The target is a bacterial cyclase.

Target sequence: MFTLQIEHKIKDFALWKAAFDRDPVNRAASGVTAYRINQPVDDPHFVVVELDFEQREQAEALLANLQAKVWNSAEAAPALEGTPKTRILQGAA

Starting nanobody, numbered sequentially rather than by an antibody scheme: QVQLQESGGGLVQPGGSLRLSCAASGFTGTPTSWSWVRQAPGEGREWVSYINADDGDTYYARSVKGRFTIARDNVKNTLYLLMDSLKSDDTAVYYCAREEYDEDSGINRIHWGQGTQVTVSS

Backbone model:
Amino acid sequence: MFTLQIEHKIKDFALWKAAFDRDPVNRAASGVTAYRINQPVDDPHFVVVELDFEQREQAEALLANLQAKVWNSAEAAPALEGTPKTRILQGAA
Amino acid sequence: QVQLQESGGGLVQPGGSLRLSCAASGFTGTPTSWSWVRQAPGEGREWVSYINADDGDTYYARSVKGRFTIARDNVKNTLYLLMDSLKSDDTAVYYCAREEYDEDSGINRIHWGQGTQVTVSS
């Protein structure tokens, strides 16, 4: 199992969630099996997303699509602030 | 036990029509989306269509827009794909995918059906 972890600042959670729910990367076709959306307990203008995959290449492809098509578009990412920080994590235990 | 059961595939002539169905059962979470995804021989998975479970907004891949229609029946808990003007390029296994949110765990899960074969051949 591989997990794409993404964190970044947001203008507003409801605005961010509406854009996320339009699913511009198409999570199912991208190979996402499950995901979690969290916020820091003390920062409502920040989001942490973790997306699970069976194959590492699927996580890498989705990240590339986000960078190329979503995060540089105010229409696709109207709530995005700053530059997302990302990691691709492998199950360790 | 979560299940998605697809049906309605088959052999059809170019220009023909088919209606695919996907019946959902055993889900306990909140549905967030439904999708159709297809896979042609030797190809990766290709997204076909998507419906948002909350507002009912629909989206289509460029290759099928104007020819395919996604629809749902919330009473029967069933997703449909109405396919018109079928082409040989539409030949694939068509999968239903359904996303649901489990409030207790905070996890969104994506579930898949077994697929149904659509073959467009003269």

All structures here, and all verdicts on whether a change strengthens, weakens or preserves binding, are computed rather than measured.

The first candidate carries N108G in the nanobody's CDR3 and is predicted to bind better. Asparagine lies against target Y35 and hydrogen bonds to it through its side chain, whereas glycine keeps only the backbone-to-backbone bond. Nearby, binder Y101 settles against target K17 and Y35, while binder I107 leaves target R36. The rearrangement may outweigh the lost side-chain contacts. This becomes the current lead.

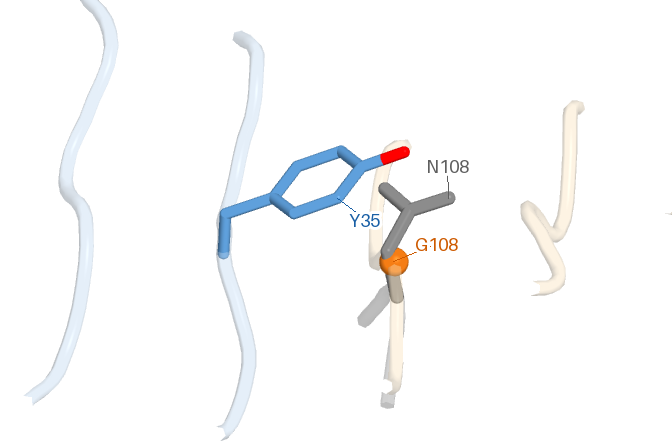
N108G beside target Y35, with the old side chain in gray, the new residue in orange and the target in blue. In every panel, a dashed line is a polar contact in that particular model; only those that persist from model to model count as bonds in the text.

Next come Y59D in CDR2 and G108T together, and predicted affinity rises. Threonine keeps the backbone bond to target Y35 and adds side-chain packing there, and binder I107 returns to target R36. At position 59, tyrosine only grazes target R22, and aspartate has no lasting partner. Either replacement could be responsible, and both are carried forward in the current lead.

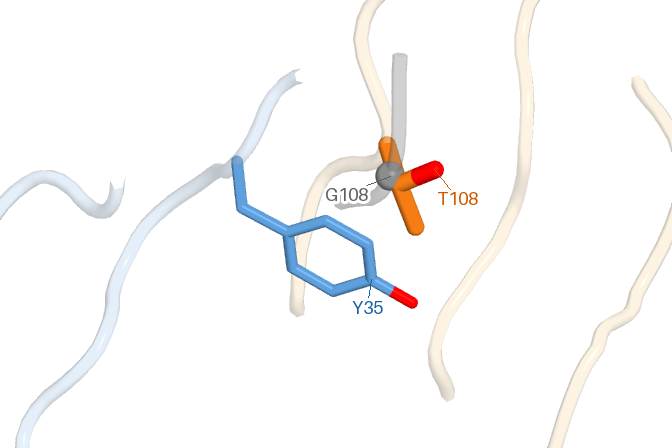
G108T next to target Y35.

Combining N52R in CDR2 with T108H gives a candidate predicted to bind worse. Histidine retains threonine's contacts with target Y35 and adds a hydrogen bond. Arginine finds no stable partner where asparagine brushed target D21, and neighbouring binder Y50 loses its hold on target D21, R22 and D23. That loss may be the cost, though this pair alone cannot show which replacement causes it. Neither is kept.

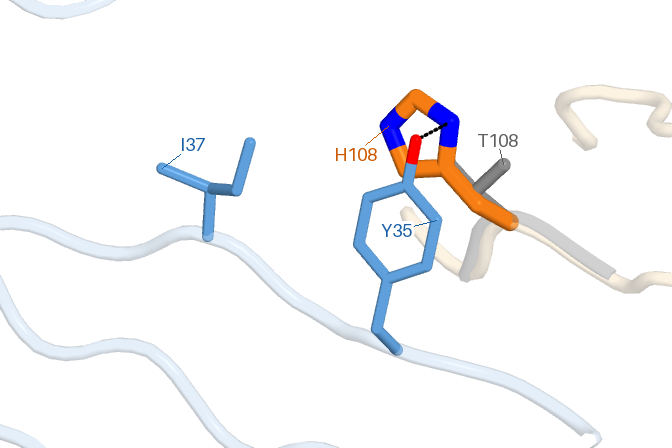
T108H with target Y35 and I37.

With I107L and I110E, both in CDR3, predicted affinity falls sharply. Leucine rests against target R36 much as isoleucine does. Glutamate keeps the backbone bond to target T33 and still touches target A28 and V32, but no longer meets R27. Placing a charge against this largely nonpolar patch is a plausible penalty, although the two replacements are not separated. The current lead stands.

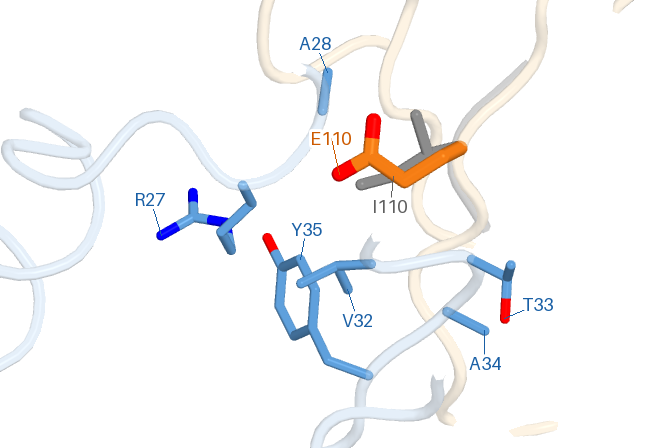
I110E among target R27, A28, V32, T33, A34 and Y35.

Pairing D55S in CDR2 with T108H is predicted to be harmless, with no real gain. Neither residue at 55 engages the target consistently, and histidine again adds a hydrogen bond to target Y35. Histidine therefore looks tolerable at 108, which casts suspicion on N52R in the earlier pair. The current lead keeps D55 and T108.

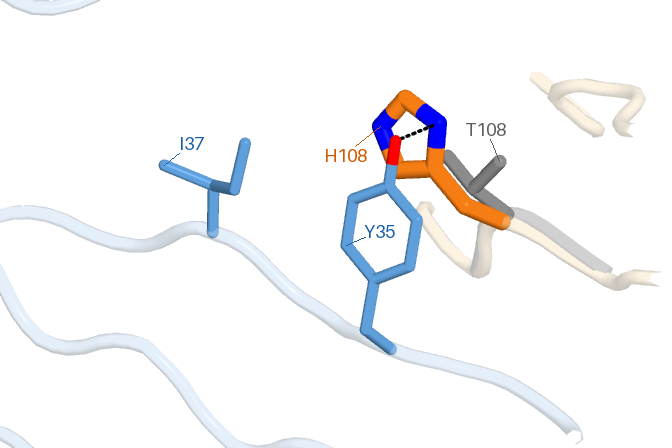
T108H alongside target Y35 and I37.

T108I on its own is predicted to be very harmful and is dropped. Isoleucine has threonine's branched shape but is a little larger and lacks the hydroxyl. It preserves the backbone bond and the packing with target Y35, while adjacent binder I107 loses touch with target R36. So modest a change in contacts does not explain so large a fall.

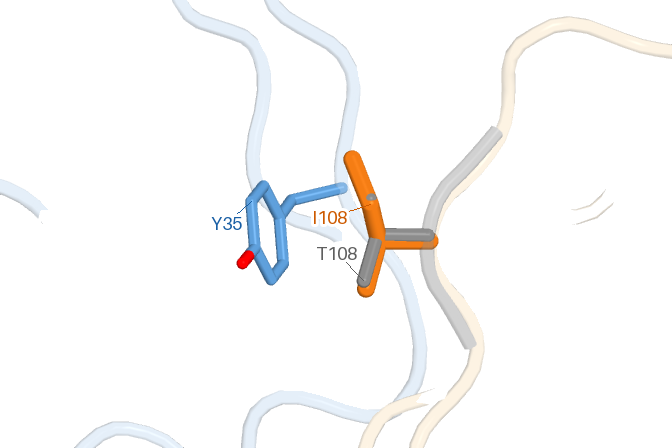
T108I beside target Y35.

The candidate with I107F and T108E is predicted to bind far worse. In the current lead, these positions lie against target R36 and Y35, respectively. With a bulky ring and an acid in their place, the nanobody cannot be positioned reliably on the target, so there are no new contacts to interpret and no way to divide the blame. Both replacements are discarded.

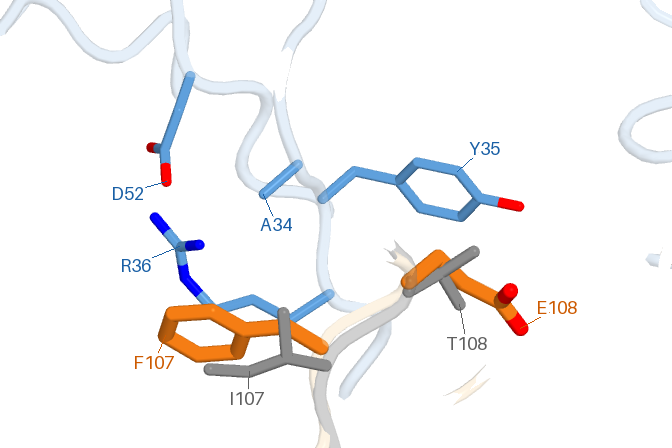
I107F and T108E with target A34, Y35, R36 and D52.

T108G leaves predicted affinity about where it is. The backbone bond to target Y35 survives without threonine's packing. Elsewhere, binder D55 gains a salt bridge to target R22 and binder Y101 reaches target K17, while packing against target R36 and T33 is lost. The current lead retains T108. Since glycine and threonine perform alike here, the earlier gain from Y59D with G108T probably owes more to Y59D, despite its lack of a direct contact.

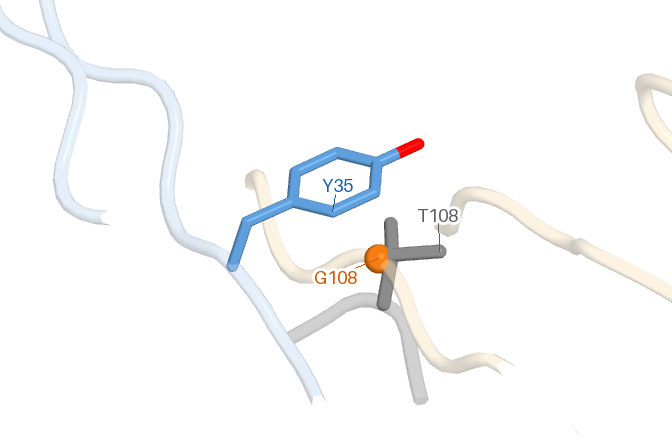
T108G next to target Y35.

Introducing T108Y and I110W together lowers predicted affinity a great deal. Tyrosine maintains the contacts with target Y35. Tryptophan keeps the backbone bond to target T33 and still meets target A28 and V32, but gives up isoleucine's packing against R27 and T33. Binder Y50 also comes away from the target's D21 to D23 stretch. The added bulk may shift the whole binder, though neither ring can be singled out, and neither is adopted.

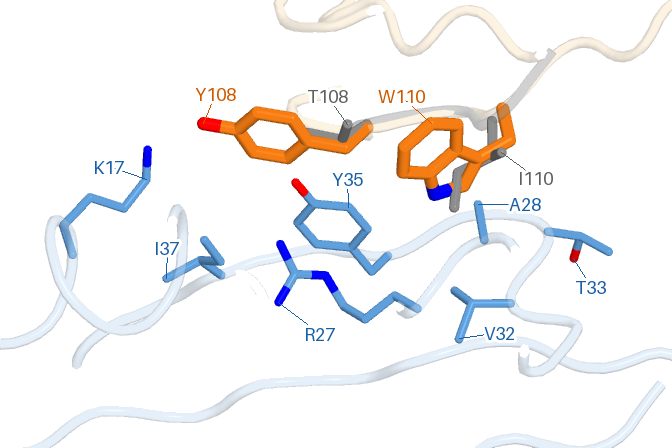
T108Y and I110W with target K17, R27, A28, V32, T33, Y35 and I37.

I107N is predicted to bind worse than the current lead. Asparagine stays against target R36 and even adds a hydrogen bond to it. A likely reading is that isoleucine's nonpolar contact with the long arginine side chain is worth more than a polar bond that must compete with water. I107 stays.

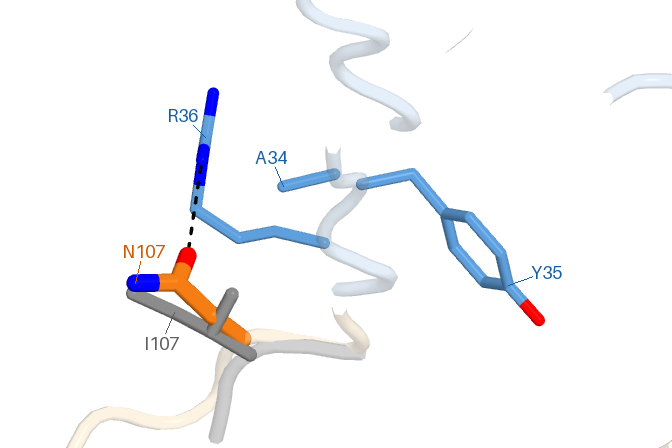
I107N near target A34, Y35 and R36.

For T108F, the prediction is essentially no change. Phenylalanine keeps the backbone bond and packing with target Y35 and extends to target I37, while binder I110 loses its packing against target T33. Position 108 can evidently hold a large nonpolar ring, so neither size nor loss of the hydroxyl alone explains the isoleucine result. With nothing gained, threonine remains.

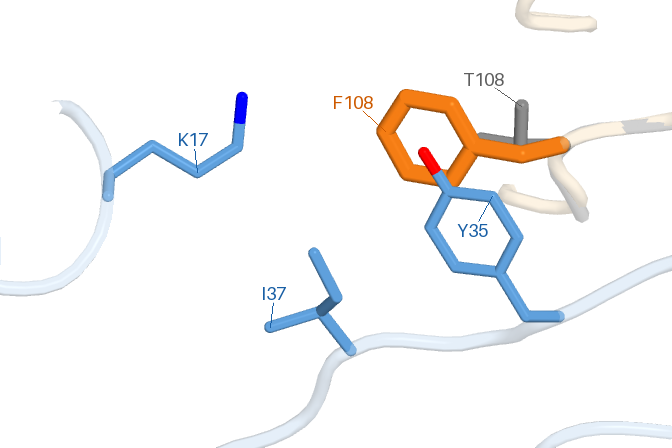
T108F with target K17, Y35 and I37.

S33G, in the nanobody's CDR1, is predicted to be helpful. Neither serine nor glycine makes a persistent contact with the target, so the contacts offer no explanation. Removing the side chain might give neighbouring binder residues more room or let the backbone relax, but that is conjecture. G33 joins D59 and T108 in the current lead.

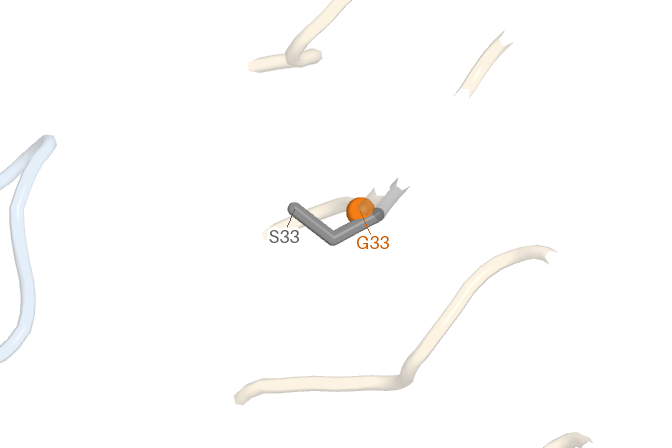
S33G, with no target residue close enough to be drawn.

T108I is tried on this new background, and predicted affinity falls. As before, isoleucine reproduces threonine's backbone bond and packing with target Y35, leaving no visible cause. Seeing a penalty with either serine or glycine at binder position 33 does make it more credible. The replacement is not kept.

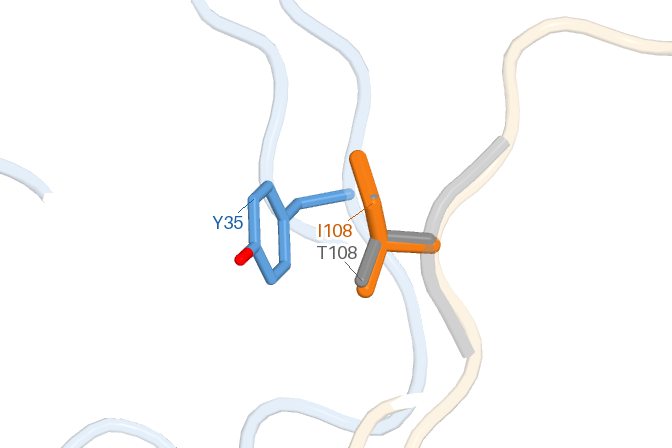
T108I against target Y35.

With T108L, the nanobody is predicted to bind much worse. Locally, leucine behaves like threonine, bonding through its backbone to target Y35 and resting against it. The difference appears in CDR2, where binder Y50 loses its hydrogen bond to the backbone of target D21 and its packing against target R22 and D23. Accommodating leucine may alter how the nanobody sits. The current lead is unchanged.

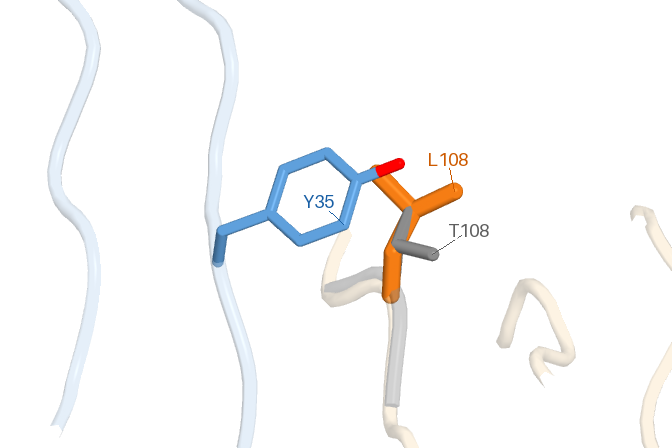
T108L beside target Y35.

T108M brings a steep drop in predicted affinity and is set aside. The pattern matches leucine's: contacts with target Y35 persist, while binder Y50 parts from target D21, R22 and D23. Isoleucine, leucine and methionine all fare poorly where phenylalanine is tolerated, so side-chain shape may matter more than hydrophobicity. Perhaps a flat ring fits beside target Y35 in a way these aliphatic chains cannot.

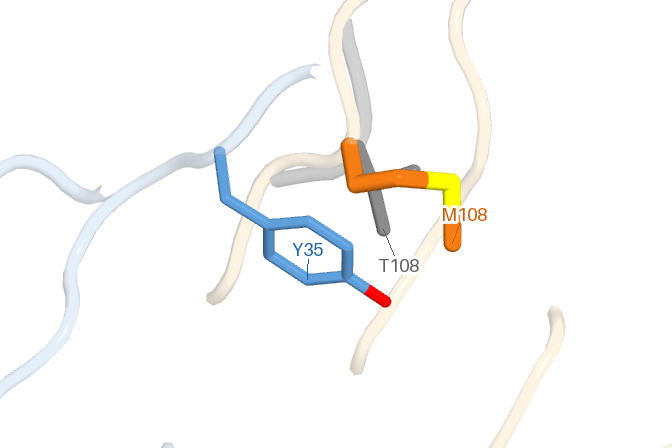
T108M next to target Y35.

N52R, now made alone, is predicted to be harmful. In the current lead, this CDR2 asparagine hydrogen bonds to the backbone of target D21. Arginine touches that residue but loses the bond, and forms no salt bridge with it despite the opposite charge. A short amide seems better matched to this loop, which also fits the earlier result for N52R with T108H. N52 is retained.

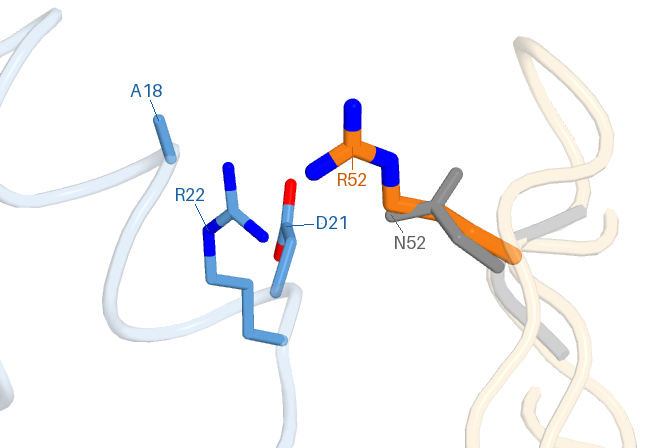
N52R with target A18, D21 and R22.

The CDR3 replacement R109H makes little difference to predicted binding. Arginine and histidine both have only glancing contact with target T33 and A34. Although position 109 lies between residues that bond to the target's backbone, its own side chain appears to contribute little. The current lead keeps arginine.

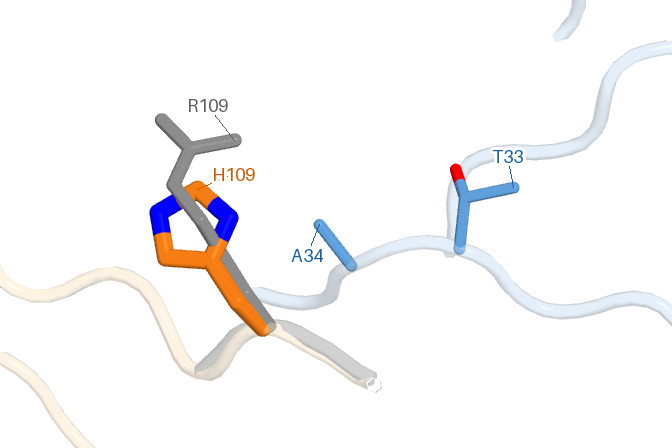
R109H near target T33 and A34.

E99W, also in CDR3, is predicted to bind worse. Glutamate forms a salt bridge with target R27 and a hydrogen bond to target Y35, at the price of sitting near the like charge of target D23. Tryptophan trades these for packing against target R27, A28 and V32, and still touches Y35. Meanwhile, binder I110 loses contact with target R27 and V32. The ring seems to sacrifice useful polar bonds for surface that was already covered, and it is not carried forward.

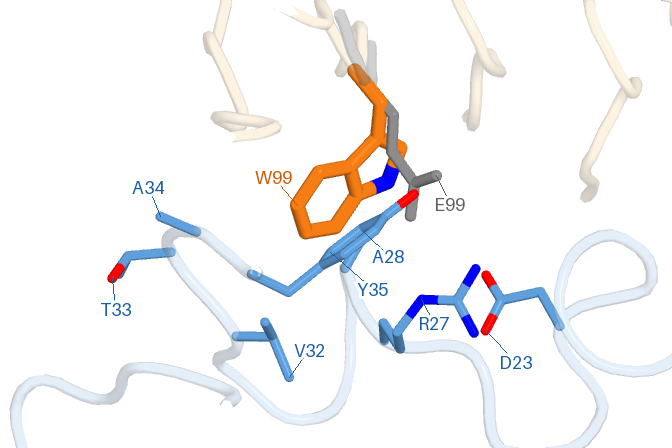
E99W among target D23, R27, A28, V32, T33, A34 and Y35.

The best design overall differs from the start by S33G, Y59D and N108T. It is predicted to bind far better than the starting nanobody, and its interface is modelled with confidence.

Final sequence: QVQLQESGGGLVQPGGSLRLSCAASGFTGTPTGWSWVRQAPGEGREWVSYINADDGDTDYARSVKGRFTIARDNVKNTLYLLMDSLKSDDTAVYYCAREEYDEDSGITRIHWGQGTQVTVSS

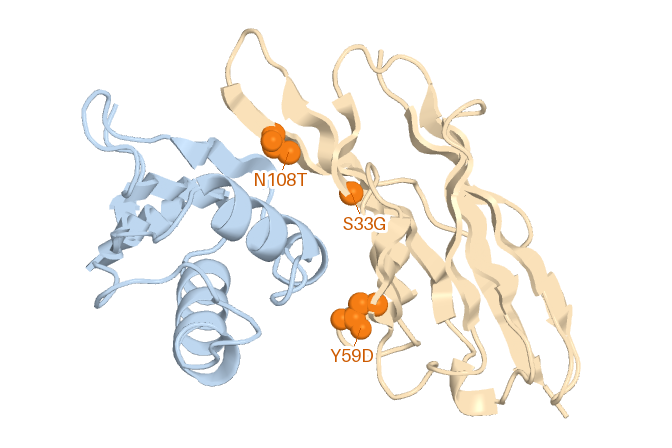
The whole final complex, with the target in pale blue, the binder in pale orange and the side chains that differ from the start as orange spheres.

Against this target, the predictions favor a CDR3 that runs along the target's T33 to R36 strand, with backbone bonds from binder 108 to target Y35 and from binder 110 to target T33. Isoleucine suits binder 107, against target R36, and binder 110, against target R27, A28, V32 and T33. Glutamate at binder 99 supplies polar bonds to target R27 and Y35. At 108, threonine or glycine is enough, and phenylalanine and probably histidine are tolerated without benefit.

On the target's D21 to D23 stretch, the predictions favor the binder's aromatic Y50 and short, polar N52, both bonded to the backbone of target D21. Binder framework residues V37, W47 and W112 add packing against target A29, N26 and A28, respectively, though neither they nor Y50 are varied here. Glycine at binder 33, and probably aspartate at 59, help without a lasting target contact.

The binder replacements to avoid, by these predictions, are isoleucine, leucine or methionine at 108, asparagine at 107, arginine at 52 and tryptophan at 99. Glutamate or tryptophan at 110, glutamate or tyrosine at 108, and leucine or phenylalanine at 107 appear only in strongly unfavorable pairs, so their individual effects remain uncertain. An added hydrogen bond or a broader contact does not by itself raise predicted affinity here, so check what each replacement does to the rest of the interface.